Designing a Minibinder Against ApaG

Our target is the protein ApaG from Alphaproteobacteria, or possibly one domain of it.

Target sequence: MTAHKDDQHMYEETTNGIRVSVRPVYLEDQSSPEDDHYVWAYNVRIENHGEDRVQLINRHWKITDGMGRCQEVRGAGVVGEQPVLAPGDSYEYTSGTPLQTPSGIMMGEYEMERSDGTGFEVTIPAFSLDSPHMSQQIH

We begin with a helical minibinder of 77 residues: SKFRAVYLVFDFYKLMLELLKKGYLKAYKEAKKIYDEFYDLVEKVIKEKKPKTNEELKKAVAEELEEYSKRMMEVIA

The two are predicted to dock like this:
């Protein structure tokens, strides 16, 4: 059975002029359903449509698996970087996560900083982590 | 190895290599340190406790698996 990415799994949300777009992809080659090991990548695009320079400082994820188990992840930046986005700039990165279930949900926020040093949160749209094994792995 | 399932549950290996491929060297170095520490711990447990099954090994490293997975998620996710 071959898993295919559905291009319709694009998720977007804009907060204070900052647009966050997420496209998750199930990684069949890195997954092992017989061992309850499921892996996704997600591509994130962050666009500054506002009028002020911003910097991404921190991230916070809430990850819920198919059994309802929730994990919270906090860290500085994304992929070891704290990108600075002038008006009109965008930043794109790809990372990933494993789950022990064939499906789950991710959501979160970035903490951004304006040029005057004030902080604000930018919402990361909630997105589903889907796989071709979802109907087969009910605990 | 008959213990492959333990490494697969902690298997951030390809996600870690994607960090390197994309040029995220700081994140890659952090992830690799965590991965190598966990790998060495599992090898030590195998040598010292000589588990007979994956389930025995998973049980023997259960707390460490949770701790190292959390640390890896802080870098990768």
């Amino acid at each position: 059975m071959t898993a295919h990415k559905d291009d319709q799994h694009m998720y977007e949300e804009t907060t204070n002029g900052i647009r966050v777009s997420v496209r998750p992809v199930y990684l069949e080659d890195q997954s092992s359903p017989e061992d309850d090991h499921y892996v996704w990548a997600y591509n994130v695009r962050i666009e500054n449509h506002g009028e002020d320079r911003v910097q991404l400082i921190n991230r916070h994820w809430k990850i819920t698996d198919g059994m309802g188990r929730c994990q919270e992840v906090r860290g500085a930046g994304v992929v070891g970087e704290q990108p600075v986005l002038a008006p009109g700039d965008s930043y794109e990165y790809t990372s990933g996560t494993p789950l022990q279930t064939p499906s789950g949900i991710m959501m979160g926020e970035y903490e951004m900083e304006r040029s005057d040093g004030t902080g604000f949160e930018v919402t990361i749209p909630a997105f589903s982590l889907d796989s071709p094994h979802m109907s087969q792995q009910i605990h | 190895s008959k213990f492959r399932a333990v490494y697969l549950v902690f298997d951030f290996y390809k996600l870690m290599l994607e960090l390197l491929k994309k040029g995220y060297l700081k994140a890659y170095k952090e992830a690799k340190k965590i991965y190598d520490e966990f790998y060495d711990l599992v090898e030590k447990v195998i040598k010292e406790k000589k588990p007979k099954t994956n389930e025995e090994l998973k049980k023997a490293v259960a707390e460490e698996l949770e701790e190292y997975s959390k640390r890896m998620m802080e870098v990768i996710a």

The target site is built mostly from strands, which carry V39, R59, W61, Q71 to R74, and Y93 to P98. Its loops add D35 and H37 in one region, and V79, G80 and E81 in another. Every structure and change in binding here is a computational prediction, with nothing observed in an experiment. Each mutant is made from the best binder so far, the working design, and ranked against it.

What happens if we make Y24->N, in the loop after the binder's first helix? The mutant ranks far lower. The tyrosine rests against target V79, whereas with asparagine the binder cannot be placed reliably. A small polar amide is probably a poor substitute for a ring beside valine.

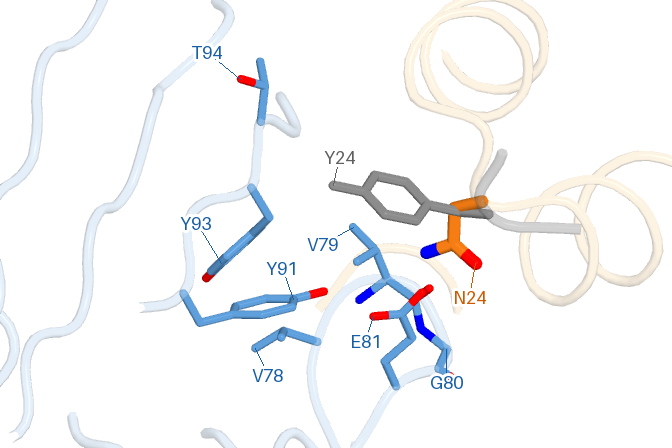
Y24->N is overlaid on the earlier pose near target V79, E81 and Y93, with the old side chain gray, the new one orange and target residues blue. Dashes in these pictures mark polar contacts in a single prediction; the text counts only contacts that most of the models share.

How about R4->H + L19->I, both in the first helix? This pair ranks far higher and becomes the working design. Where arginine has no steady partner, H4 hydrogen-bonds to target D35, and position 19 moves from target V79 to T94. Binder L8 and F12 gain contacts, while K14 and L15 lose some. The helix may be better seated, though we cannot credit either mutation alone.

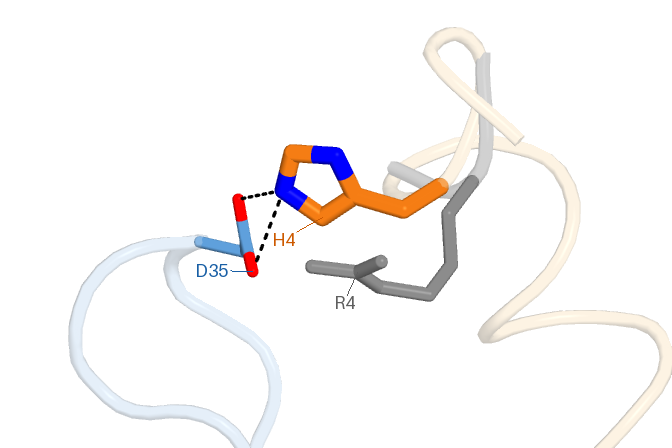
R4->H is shown beside target D35.

Where does F12->S + E74->R land? Far lower in the ranking. Binder F12 lies across target V39, G96, T97 and P98, but serine reaches only target H37. Position 74 keeps its backbone hydrogen bond to target R59, so the loss of the ring from a largely nonpolar patch is the likelier cause.

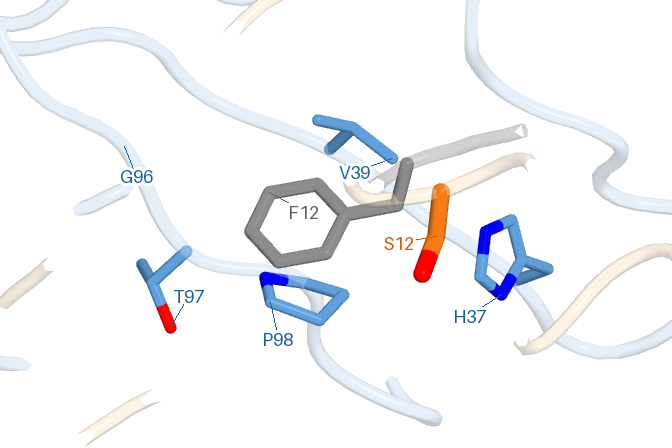
F12->S is shown with target H37, V39 and G96 to P98.

What does L20->K do in the first helix? It ranks lower. Leucine sits against target V79, lysine finds no lasting contact, and neighboring binder I19 loses target T94. This suggests that the valine is better served by a hydrophobic partner than by a charged one.

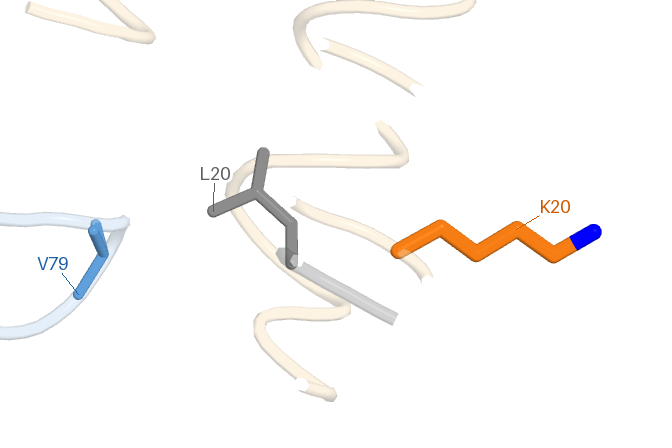
L20->K appears next to target V79.

And if we combine L8->N + F12->A + I76->Y? The result ranks far lower. N8 forms hydrogen bonds to target S32 and D35, where leucine simply nestles, and Y76 keeps the backbone bond to target S95 while adding contact with G96. But A12 only grazes the target, and the new contacts apparently cannot make up for the missing phenylalanine.

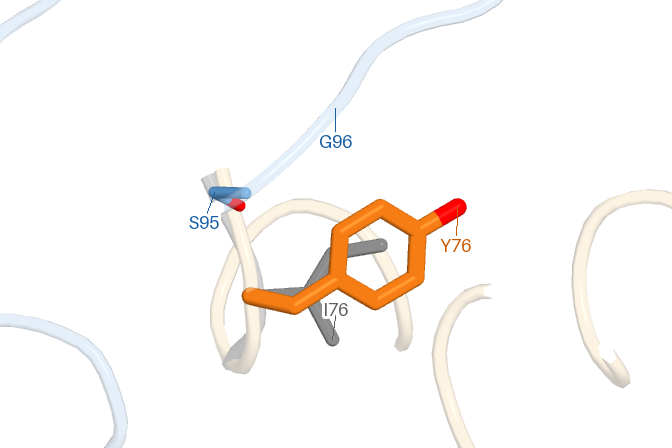
I76->Y is drawn with target S95 and G96.

How does A27->H + I76->Y fare? It too ranks far lower. In the second helix, alanine's contact with target V79 gives way to a histidine that touches target G80 and hydrogen-bonds to its backbone. Position 76 still bonds to target S95. Either larger side chain might fit awkwardly, but the contacts do not explain so large a drop.

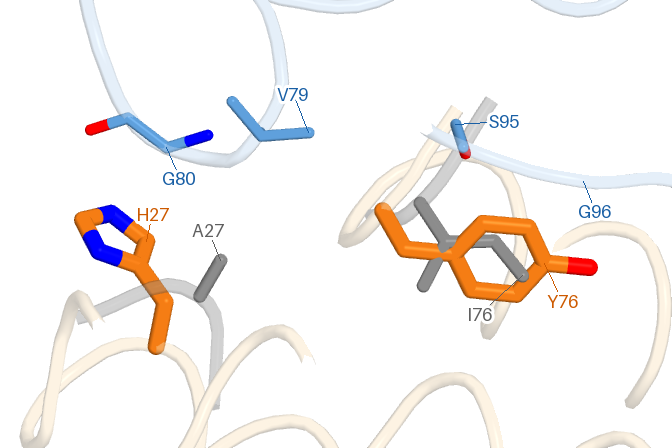
A27->H + I76->Y is shown with target V79, G80, S95 and G96.

What would you expect from F12->D + A77->F? This mutant ranks far lower. No dependable pose emerges to replace the packing of F12 and the backbone hydrogen bond between the terminal A77 and target W61. A charge on the nonpolar patch could be responsible, as could bulk at the chain's end.

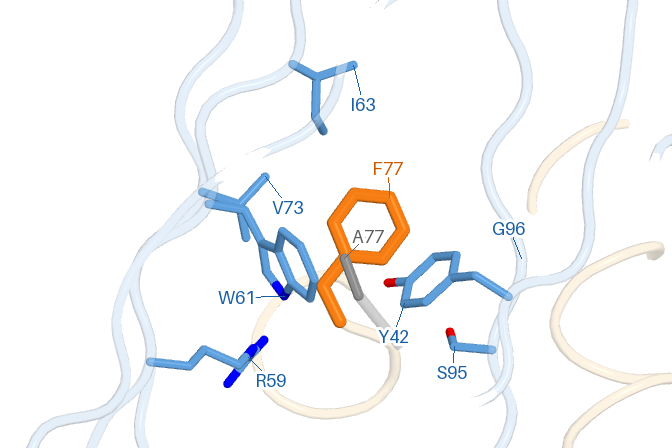
A77->F is seen among target Y42, R59, W61 and I63.

What about H4->R + M16->K + A77->L? The trio ranks far lower, and its position on the target is uncertain. In the working design, H4 bonds to target D35, M16 lies on target S95 and G96, and A77 bonds to target W61. Pressing a lysine's charge against the strand may be costly, but that change is not isolated.

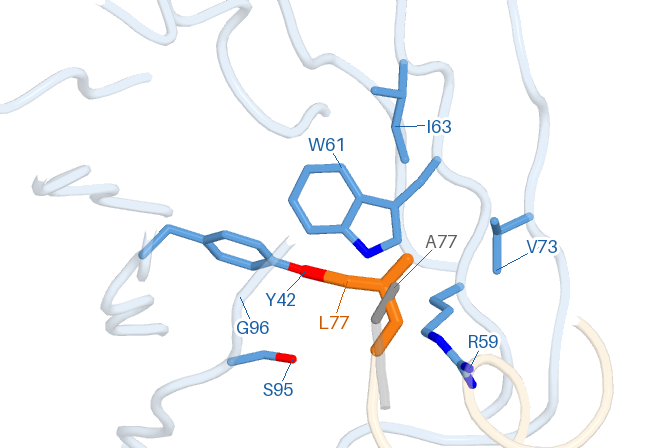
A77->L is drawn near target Y42, R59, W61 and V73.

Which way does H4->K + L8->S + A77->I go? It ranks far lower. K4 replaces the hydrogen bond to target D35 with a salt bridge, and I77 adds backbone bonds to target Y42 and R59 while leaning on W61 and T97. However, S8 merely brushes target H37, binder I19 leaves target T94, and binder Y24 loses its bond to the backbone of target E92. These losses seem to outweigh the gains.

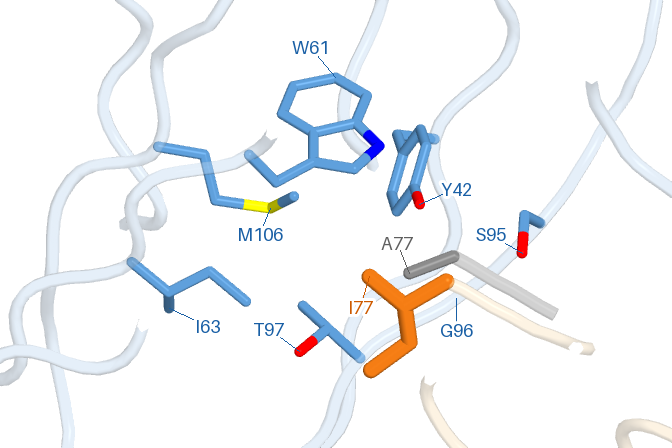
A77->I appears with target Y42, W61, I63 and T97.

What follows from I19->T + Y24->V + E74->W? The design ranks far lower. The smaller residues at 19 and 24 let go of target T94, V79, Y93 and E92, while W74 trades the backbone bond to target R59 for contact with V79. The whole binder shifts, and its H4 and L8 part from target D35, suggesting that the replaced residues help set the pose.

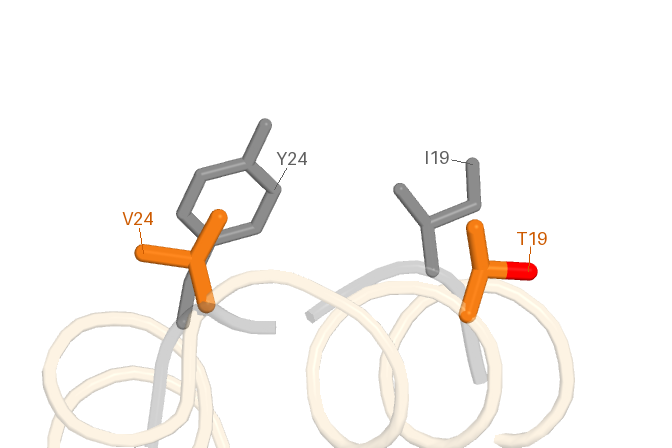
I19->T and Y24->V are shown with the old binder laid onto the new pose, with no target residue near enough to draw.

How does M16->N + E74->D compare? It ranks far lower. Position 74 retains its backbone bond to target R59, while N16 exchanges methionine's packing against target S95 and G96 for a hydrogen bond to the G96 backbone. A polar group must shed water to make such a bond, so the exchange may be a poor one, although D74 could contribute too.

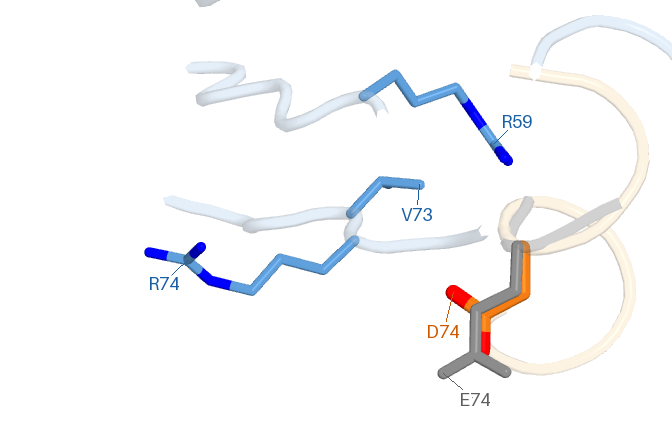
E74->D is shown beside target R59, V73 and R74.

Where would you place L8->D + I76->V + A77->L? It ranks lower than the working design. V76 keeps the backbone bond to target S95, and L77 bonds to target Y42 and R59 as well as W61. Unlike leucine, though, D8 brings a negative charge close to target D35, and binder H4 loses its bond there. Repulsion is a plausible explanation.

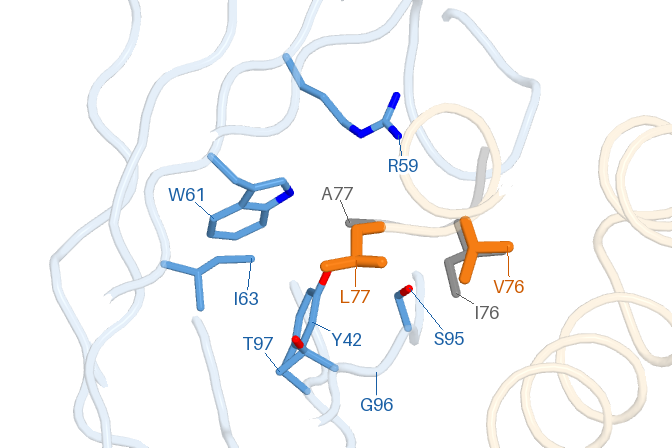
I76->V and A77->L are drawn with target Y42, R59, W61 and S95.

What comes of A5->L + G23->Y + A27->E? This combination ranks far lower, with no convincing placement on the target. Beforehand, A5 has no stable contact, G23 skims target E81, and A27 meets target V79. A glutamate beside that valine may be unwelcome, or the binder's loop may need glycine's flexibility.

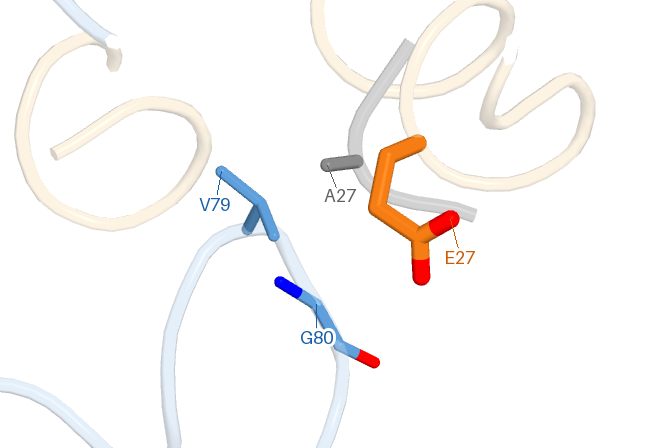
A27->E appears near target V79 and G80.

And A27->N + V75->Q? Again the mutant ranks far lower and its pose is unresolved. A27 fits against target V79, whereas V75 only lightly meets target R59 and V79. Both mutations put a larger, polar group near that valine, which probably prefers nonpolar company.

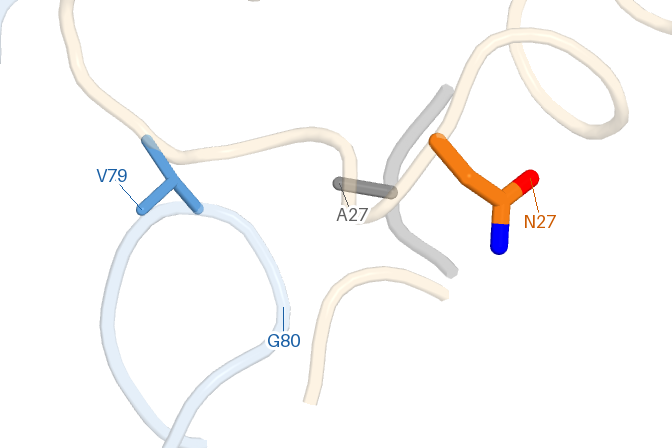
A27->N is overlaid on the earlier pose beside target V79 and G80.

What does K70->Q do in the third helix? It ranks higher, and we carry it into the working design. Lysine has no consistent partner, but glutamine hydrogen-bonds to target Q71 and the backbone of E72. Its amide can both donate and accept hydrogen bonds, which likely suits this strand.

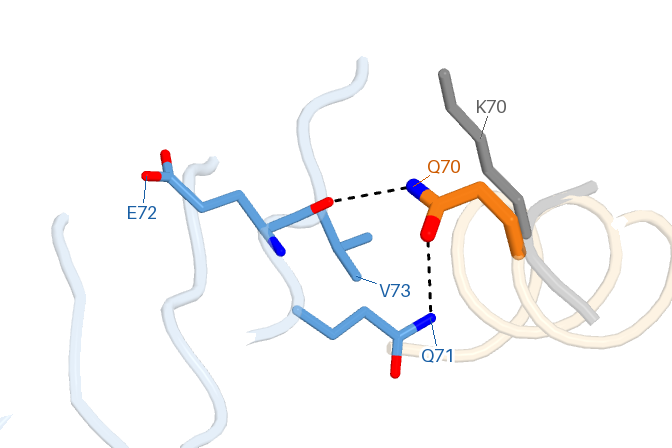
K70->Q is shown with target Q71, E72 and V73.

What if we exchange one hydrophobic residue for another, with F12->M? The mutant ranks far lower. Methionine still reaches target V39 and P98, but loses G96 and T97. Since this mutation stands alone, we can infer that the patch favors a broad, flat ring over a flexible nonpolar chain.

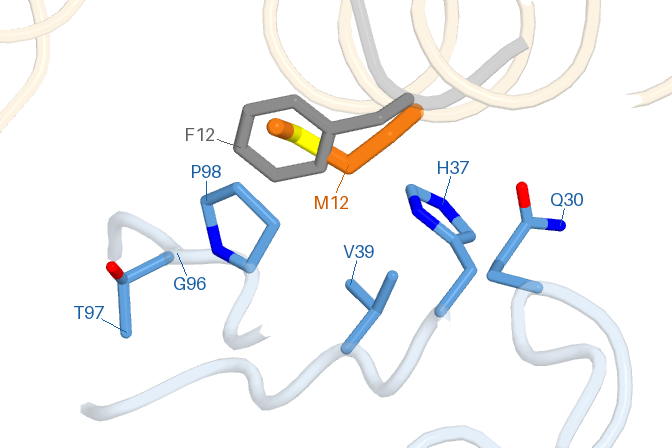
F12->M is drawn with target V39, G96, T97 and P98.

How does L8->A + Y24->H + M72->F turn out? It ranks higher and becomes the working design. A8 gives up target S32 and D35 but stays against H37 and adds a backbone hydrogen bond to it, while binder A5 now meets target D35. H24 keeps a ring on target V79 and hydrogen-bonds to E81 in place of the E92 backbone. Position 72 has no steady target contact before or after. The new bonds may explain the gain, but the mutations are not separated.

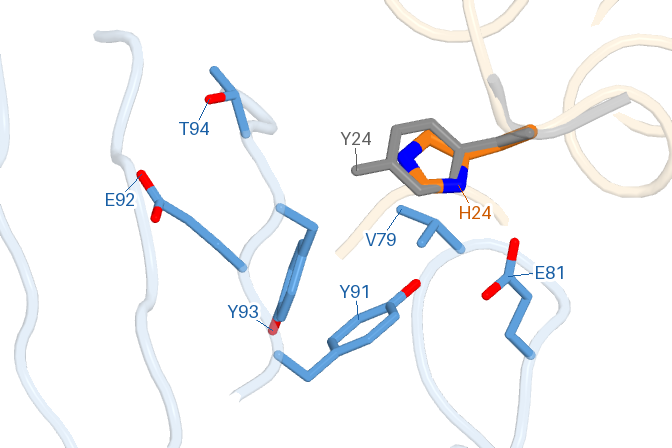
Y24->H appears with target V79, E81, E92 and Y93.

The best design overall therefore carries R4->H + L8->A + L19->I + Y24->H + K70->Q + M72->F. It ranks far higher than the start, and its interface is predicted with confidence.

Final sequence: SKFHAVYAVFDFYKLMLEILKKGHLKAYKEAKKIYDEFYDLVEKVIKEKKPKTNEELKKAVAEELEEYSQRFMEVIA

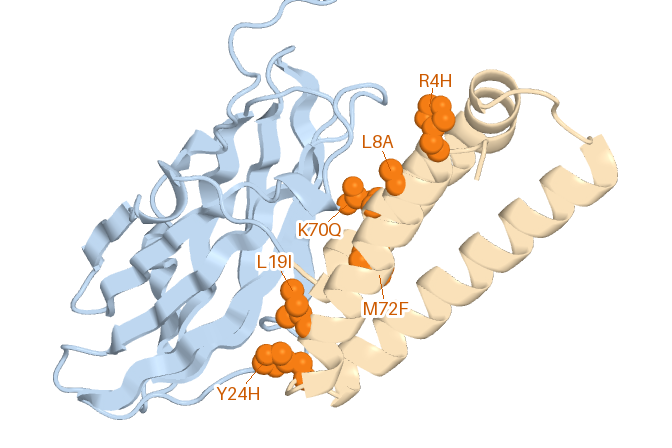
The final complex shows the target in pale blue and the binder in pale orange, with side chains that differ from the start as orange spheres.

So what does ApaG want from a binder? The predictions favor a hydrophobic center, with binder F12 spread over target V39 and G96 to P98, M16 on target S95 and G96, and I19 on target T94. Around target V79, they favor a nonpolar L20, a small A27 and a ring at binder position 24 that can also hydrogen-bond. Polar contacts complete the interface: binder H4 with target D35, a small A8 with target H37, and Q70 with target Q71 and E72. Binder E74, I76 and A77 add backbone hydrogen bonds to target R59, S95 and W61, respectively.

The predictions argue against removing the ring at binder position 12 or 24, or placing lysine at 20. Less certainly, since these mutations come in combinations, they disfavor an acid at 8, polar residues at 16 or 27, and added bulk at 76 or 77. They favor new hydrogen bonds where the central hydrophobic packing stays intact.